The target is F420-non-reducing hydrogenase iron-sulfur subunit D from unclassified Methanomassiliicoccales.

Target sequence: MIVCYCCSRSGMPAALSALEGGGLDDVVLREVPCAGAVEQWDVLRSFRQGAEGVLIVGCLLENCAHHYGSEVAARRSVVLERTVMEVGLAQGRVAMVHLAEHQASRFRKAVEDMRASIREGGQA

Starting nanobody, numbered sequentially along its chain: QVQLVESGGGLVQPGGRLRLSCAASGFTTSNYIMQWYRQSPGTERELVAAILVSIDPKDYGDSVKGRFTISRDNAKTTVYLEMNSLKPEDTATYYCSAFRGLRNYWGRGTQVTVSS

The two are predicted to dock like this:
């Protein structure tokens, strides 16, 4: 199971469009007002509830409506991955992608990359 | 071998207080999440509180926010649950649980009964 935290402006439209194409039954979407609103406990709770990977899906850096939201989220995701690895999970279980609302293919690619990381990492 | 041992449960009147303890052994690091769950008969286990033991950030279930506090000792081998303003609906078996490496470890549970 891959939990995707998608910002309302770009991430959710791209993700919903990707879901229309099928083959994403392992994806659970969670809408957030911006990628910067995703906190450490949100991510850790997802893993405790059965997630094998977490994607944070934010706006393109130059187009962030909250000015710093995607940039803050990008920096935070590095710290989050370190925290997740400290509790024994493999590398690559937390990742961030920046995309525009029409880029369903980039969303699908990010899911495929996460699936690959999960397969290669196996158990932590 | 990971072992989790709960203690401190008992019978208490509404409005009362209890402190639960969970002693953890068998981990080689303090880098894990310690959690309290509770379960009443015929229901699913419900998250009560969680702490990232190495760093101290905390999370709470909505029904206990403001009344319960999770904490740890200085040695990071024991995690506590301070339960204040107890209500009859808090009656349950309380389980200590640890999360590391996509695995959950469980204690045997301790009974808390809130009754007049």
């Amino acid at each position: 199971m891959i939990v995707c935290y998608c910002c309302s402006r770009s991430g959710m439209p791209a993700a919903l469009s990707a879901l229309e194409g099928g083959g994403l039954d392992d994806v659970v979407l969670r809408e957030v007002p911006c990628a910067g609103a995703v906190e450490q406990w949100d991510v850790l709770r997802s893993f405790r509830q059965g997630a094998e990977g977490v994607l944070i899906v934010g706006c393109l850096l130059e187009n962030c409506a909250h000015h710093y939201g995607s940039e803050v989220a990008a920096r935070r995701s590095v710290v989050l991955e370190r925290t997740v690895m400290e509790v024994g999970l493999a590398q690559g279980r937390v990742a961030m992608v920046h995309l525009a609302e029409h880029q369903a293919s980039r969303f699908r690619k990010a899911v495929e990359d996460m699936r690959a990381s999960i397969r290669e990492g196996g158990q932590a | 071998q990971v072992q989790l041992v709960e203690s401190g449960g008992g019978l208490v009147q509404p409005g009362g207080r209890l402190r639960l303890s969970c002693a953890a052994s068998g981990f080689t690091t303090s880098n894990y999440i310690m959690q309290w769950y509770r379960q009443s008969p015929g229901t699913e286990r419900e998250l009560v509180a969680a702490i990232l033991v190495s760093i101290d950030p905390k999370d709470y279930g909505d029904s206990v926010k403001g009344r319960f506090t999770i904490s740890r000792d200085n040695a990071k081998t024991t995690v506590y649950l301070e339960m204040n303003s107890l209500k009859p609906e808090d009656t349950a078996t309380y389980y200590c649980s640890a999360f590391r490496g996509l695995r959950n470890y469980w204690g045997r549970g301790t009974q808390v009964t809130v009754s007049s």

Every structure and binding outcome here is a computed prediction, not a measurement.

The first variant changes serine 30 to asparagine in the binder's CDR1, where the serine has no lasting contact with the target. It ranks better and becomes the running best. Asn30 makes no steady contact either, but binder Leu52 gains packing against target Val87, and binder Ile55 against target Gln40 and Trp41, so the benefit is probably indirect.

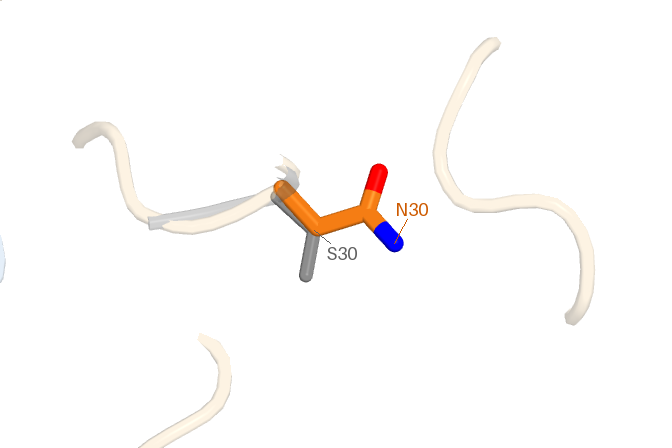
Serine 30 to asparagine, with the old side chain gray and the new one orange; target residues, blue in close-ups, are too distant to appear here. Only one of the repeated predictions is pictured each time, with dashes for its possible hydrogen bonds; a bond that most other predictions lack is treated as absent in the text.

Next, aspartate 59 to serine is paired with glycine 101 to aspartate. Asp59 lies against target Trp41 and forms a salt bridge with Arg45, while Gly101 shares a backbone hydrogen bond with target Val87. Predicted affinity falls sharply, and no reliable complex emerges. Losing the salt bridge or crowding the glycine's position could each be responsible.

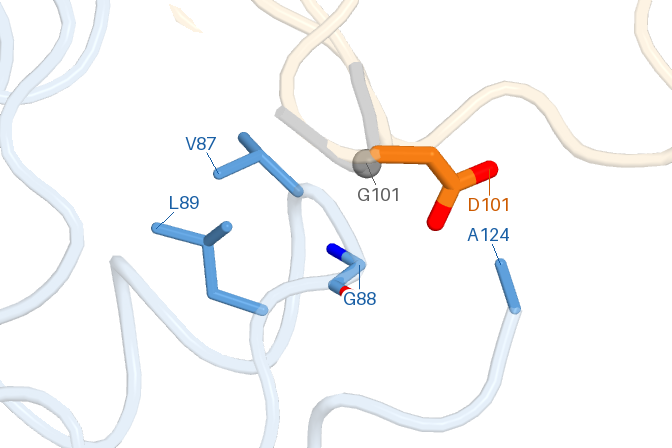
Glycine 101 to aspartate, beside target Val87, Gly88 and Leu89.

Arginine 100 to leucine alters a CDR3 residue that hydrogen-bonds to the backbone of target Glu86 and rests on Val87 and Gly88. The variant ranks far worse and cannot be placed on the target with confidence. Leucine's side chain cannot donate a hydrogen bond, which may explain the loss.

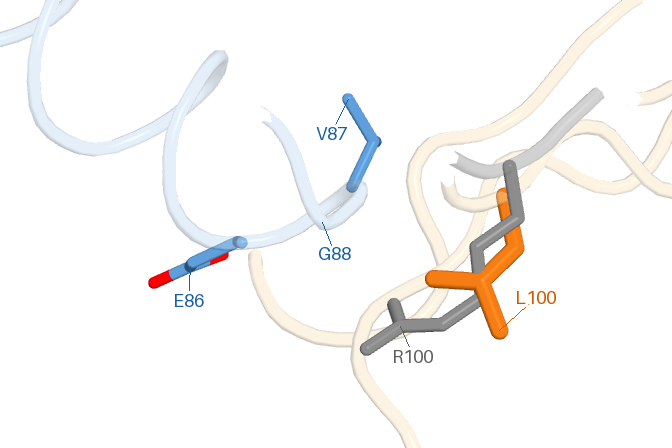
Arginine 100 to leucine, beside target Glu86, Val87 and Gly88.

Arginine 100 to glutamine puts the same contacts at stake. It is predicted to weaken binding. Gln100 only grazes target Val87, and the packing gained with Asn30 disappears, although binder Ile33 now meets that valine. Glutamine can donate hydrogen bonds but probably lacks arginine's reach.

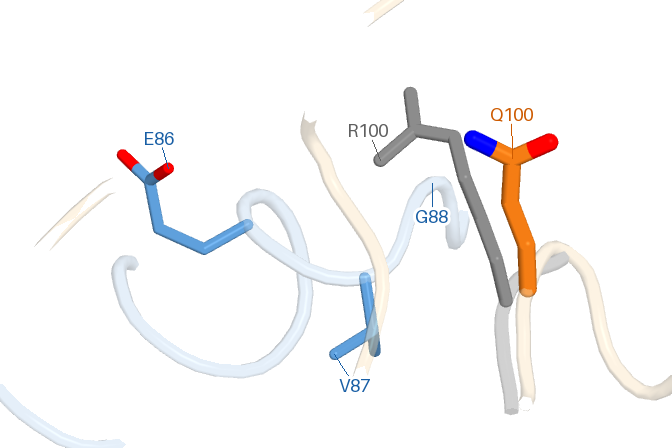
Arginine 100 to glutamine, beside target Glu86, Val87 and Gly88.

In CDR2, isoleucine 55 to serine replaces a side chain that touches target Gln40, Trp41 and Thr83. Predicted affinity is about the same, and the running best stands. Ser55 and the backbone of binder Tyr32 now hydrogen-bond to target Glu86, while binder Pro57 and Arg100 lose hydrogen bonds to target Trp41 and Glu86, respectively. The gains and losses seem to cancel.

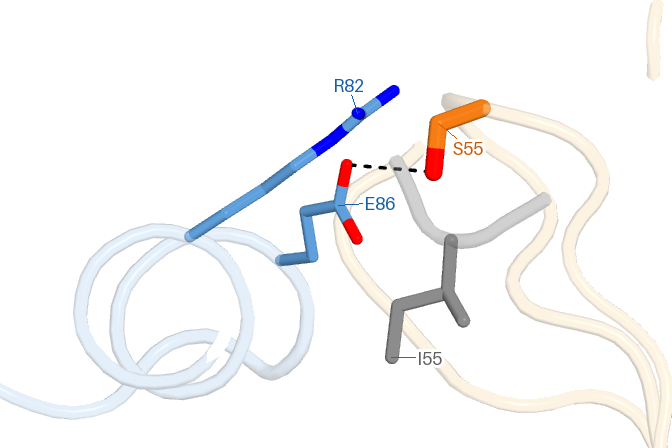
Isoleucine 55 to serine near target Arg82 and Glu86, with the old binder laid onto the new pose.

Another variant combines phenylalanine 99 to glutamate with glycine 101 to leucine. Phe99 sits against target Phe47, Arg48 and Leu89, and Gly101 bonds to the backbone of target Val87. The predicted effect is strongly negative, leaving no trustworthy binding geometry. A charge on a largely hydrophobic patch and bulk at a close backbone contact are both plausible causes.

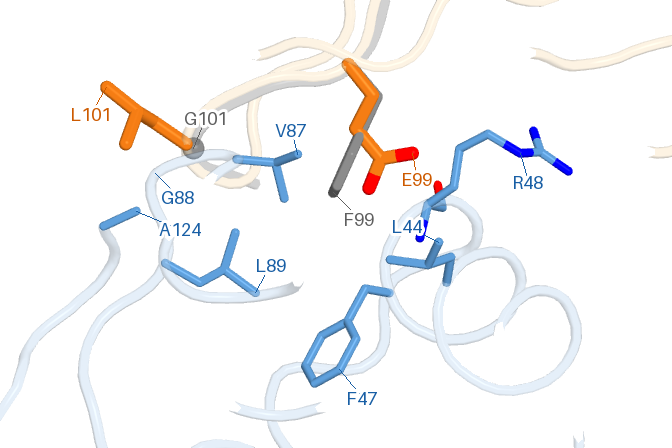
Phenylalanine 99 to glutamate and glycine 101 to leucine, laid onto the earlier pose near target Phe47, Arg48, Val87 and Leu89.

Alanine 50 to valine comes together with phenylalanine 99 to threonine. Ala50 touches target Trp41, and Phe99 covers the patch around target Phe47. This variant is expected to be a much weaker binder, and its placement is uncertain. Valine may crowd the tryptophan, or threonine may leave the patch uncovered; the two effects cannot be separated.

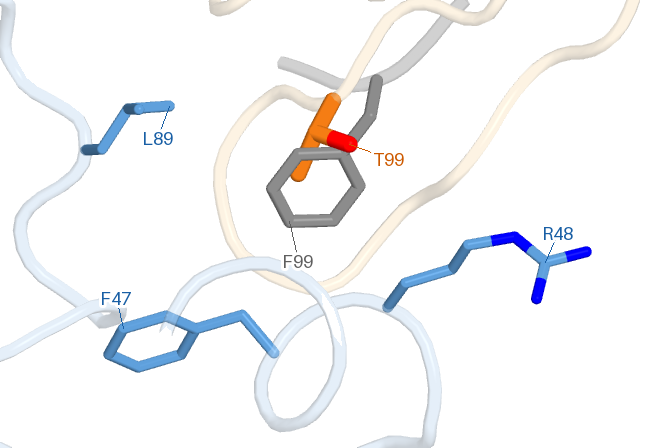
Phenylalanine 99 to threonine, beside target Phe47, Arg48 and Leu89.

Serine 54 to proline changes a binder residue that hydrogen-bonds to target Glu86. It ranks far worse, with no dependable model of the complex. Proline has neither a hydroxyl nor a backbone NH, and its ring may also distort CDR2.

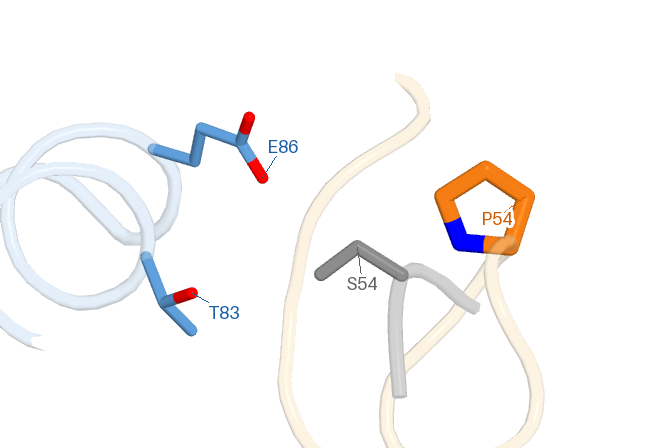
Serine 54 to proline, laid onto the earlier pose near target Thr83 and Glu86.

Isoleucine 55 to threonine is then tried with aspartate 59 to tyrosine. Ile55 contacts target Gln40, Trp41 and Thr83, while Asp59 meets target Trp41 and Arg45. Predicted affinity drops steeply, and no convincing arrangement is found. Both variants that replace Asp59 fare badly, hinting that its charge matters, but neither isolates it.

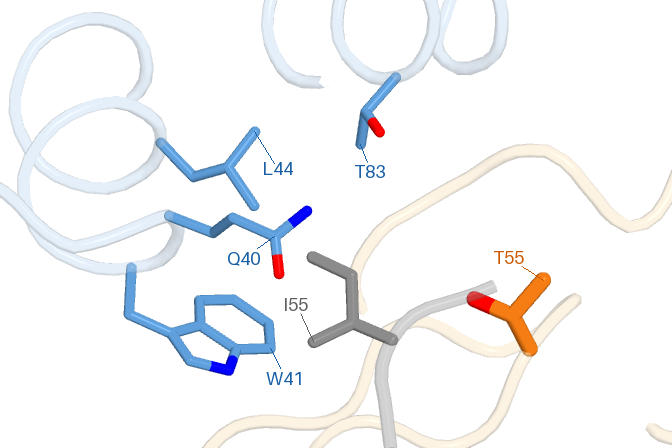
Isoleucine 55 to threonine, laid onto the earlier pose near target Gln40, Trp41 and Thr83.

In CDR1, asparagine 31 to glycine accompanies isoleucine 33 to leucine. Asn31 brushes target Glu86 and Val87, and Ile33 lies against target Trp41 and Leu44. The pair is predicted to strengthen binding and joins Asn30 in the running best. Gly31 keeps the light contacts, Leu33 still meets target Trp41, and binder Leu52 shifts from that tryptophan to target Glu86. These contacts do not clearly explain the gain, and neither mutation can be credited alone.

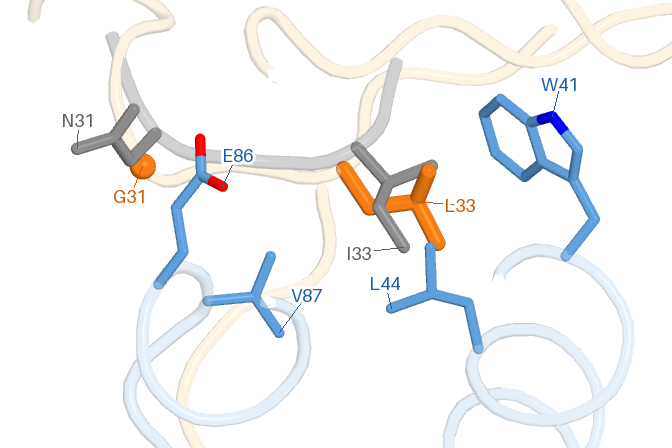
Asparagine 31 to glycine and isoleucine 33 to leucine, with target Trp41, Leu44, Glu86 and Val87.

Isoleucine 55 to serine returns on this background, where Ile55 touches target Gln40 and Trp41. Predicted affinity rises, and the mutation is carried forward. Ser55 hydrogen-bonds to target Glu86 through both backbone and side chain, binder Ser54 settles against the same glutamate, and binder Leu52 moves onto target Trp41 and Leu44. This time binder Arg100 keeps its hydrogen bond, which may be why a previously neutral mutation now helps.

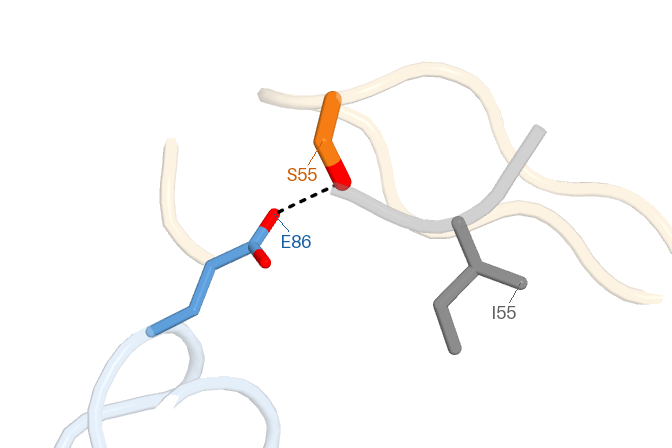
Isoleucine 55 to serine near target Glu86, with the old binder laid onto the new pose.

Lysine 58 to leucine replaces a binder residue in only faint contact with target Trp41. The variant ranks far worse. Leu58 skims target Gln40 and Leu44, while binder Leu52 loses its packing and Ser55 its backbone hydrogen bond. The cost probably comes from a rearrangement of CDR2.

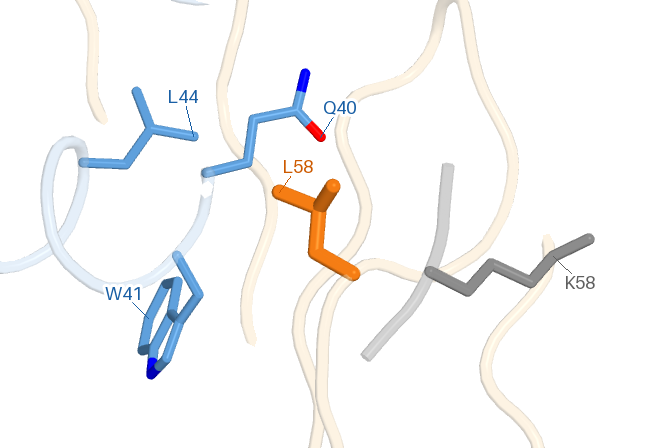
Lysine 58 to leucine, beside target Gln40, Trp41 and Leu44.

Phenylalanine 99 to methionine exchanges a ring that now touches target Phe47, Arg48, Val87 and Leu89. The predicted effect is negative. Met99 retains target Phe47 and Arg48 but loses Val87 and Leu89, suggesting that a slender chain covers this patch less well than a flat ring.

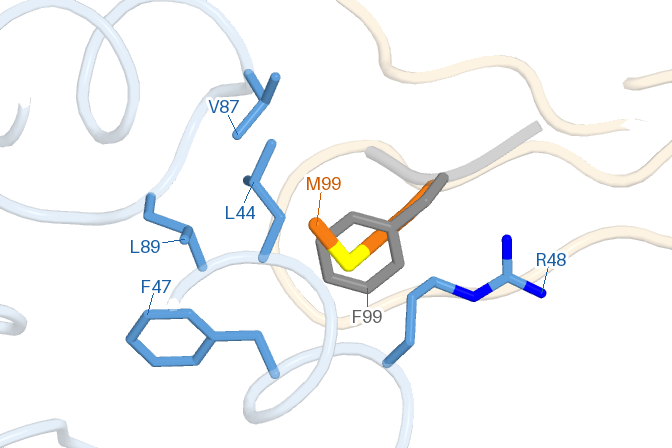
Phenylalanine 99 to methionine, among target Phe47, Arg48, Val87 and Leu89.

Glycine 31 to histidine is combined with leucine 52 to isoleucine. Gly31 lightly touches target Glu86, Val87 and Gly88, and Leu52 rests on target Trp41 and Leu44. The variant ranks about the same and is not kept. Ile52 preserves the leucine's contacts and both new residues reach target Glu86, but binder Ser55 loses its backbone bond and binder Phe99 slips off target Leu89. The trade appears even.

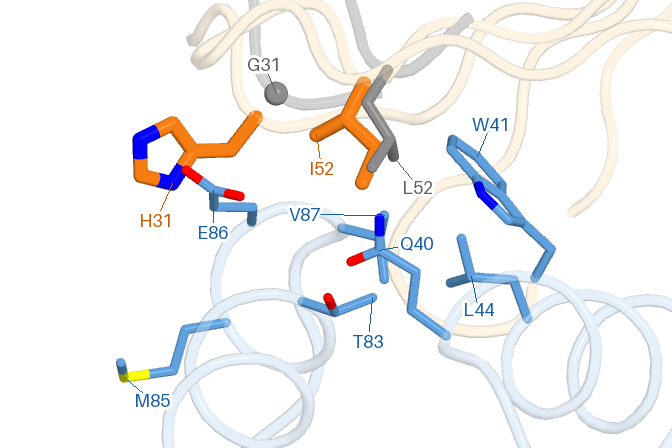
Glycine 31 to histidine and leucine 52 to isoleucine, with target Trp41, Leu44, Glu86 and Val87.

Phenylalanine 99 to tryptophan enlarges the ring lying on target Phe47, Arg48, Val87 and Leu89. It is predicted to weaken binding greatly. Trp99 keeps all these partners, yet binder Leu52 loses its packing and Ser55 its backbone bond. The extra bulk may shift the binder enough to unseat CDR2.

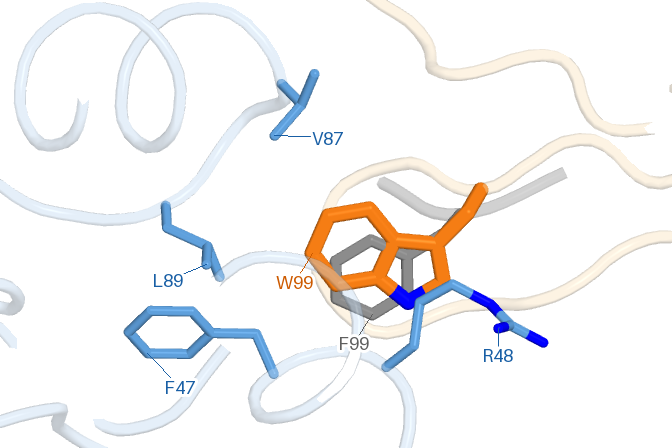
Phenylalanine 99 to tryptophan, among target Phe47, Arg48, Val87 and Leu89.

Serine 97 to alanine alters a CDR3 residue that hydrogen-bonds to target Arg48. Predicted affinity is essentially unchanged, and the running best keeps its serine. Ala97 only brushes the arginine, so the bond seems dispensable, perhaps because other binder residues also hold that side chain.

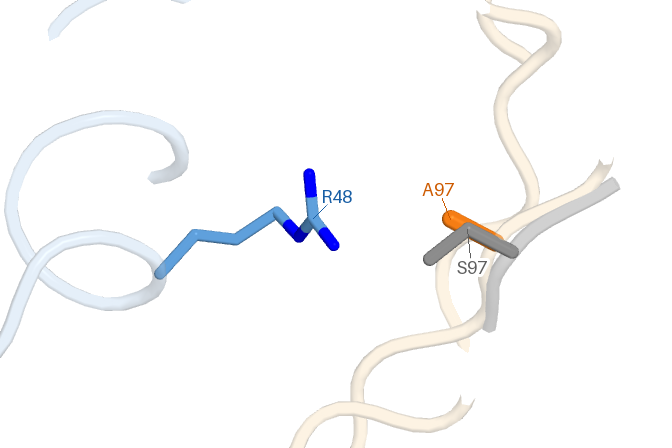
Serine 97 to alanine, beside target Arg48.

Leucine 52 to tyrosine changes the CDR2 side chain resting on target Trp41 and Leu44. A much weaker binder is expected. Tyr52 keeps both contacts and adds target Thr83, but binder Ser54 and Ser55 lose their hold on target Glu86. The larger ring probably pushes the serines away.

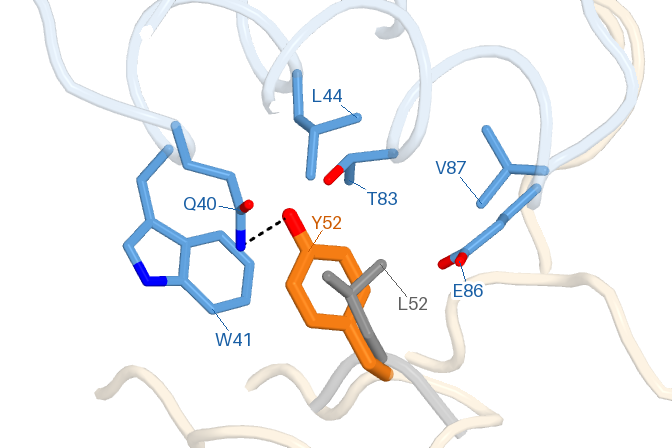
Leucine 52 to tyrosine, with target Trp41, Leu44, Thr83 and Glu86.

The overall best design carries serine 30 to asparagine, asparagine 31 to glycine, isoleucine 33 to leucine and isoleucine 55 to serine. It ranks far better than the start, and its interface is predicted with confidence.

Final sequence: QVQLVESGGGLVQPGGRLRLSCAASGFTTNGYLMQWYRQSPGTERELVAAILVSSDPKDYGDSVKGRFTISRDNAKTTVYLEMNSLKPEDTATYYCSAFRGLRNYWGRGTQVTVSS

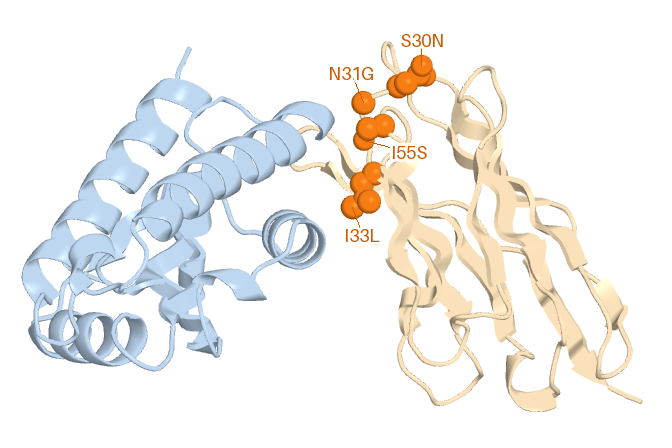
The final complex, with the target pale blue, the binder pale orange and the side chains that differ from the start as orange spheres.

Against this target, the predictions favor closely fitted hydrophobic contacts bordered by hydrogen bonds. In the binder's CDR3, phenylalanine at 99 suits the patch of target Phe47, Arg48, Val87 and Leu89 better than methionine or tryptophan. Binder Arg100 and Gly101 hold the target backbone at Glu86 and Val87, while polar binder residues Gln35, Tyr37, Ser97 and Asn104 surround target Arg48, with the serine dispensable.

In CDR2, binder Ala50, Leu52, Pro57 and Asp59 gather around target Trp41, with a medium aliphatic side chain preferred at 52. Small polar serines at 54 and 55 engage target Glu86, the latter helping once binder Gly31 and Leu33 are present. The predictions disfavor larger rings at binder positions 52 and 99, proline at 54, leucine at 58 and shorter, uncharged residues at 100. Replacing binder Ala50, Asp59 or Gly101 also looks risky, though that evidence comes only from paired mutations.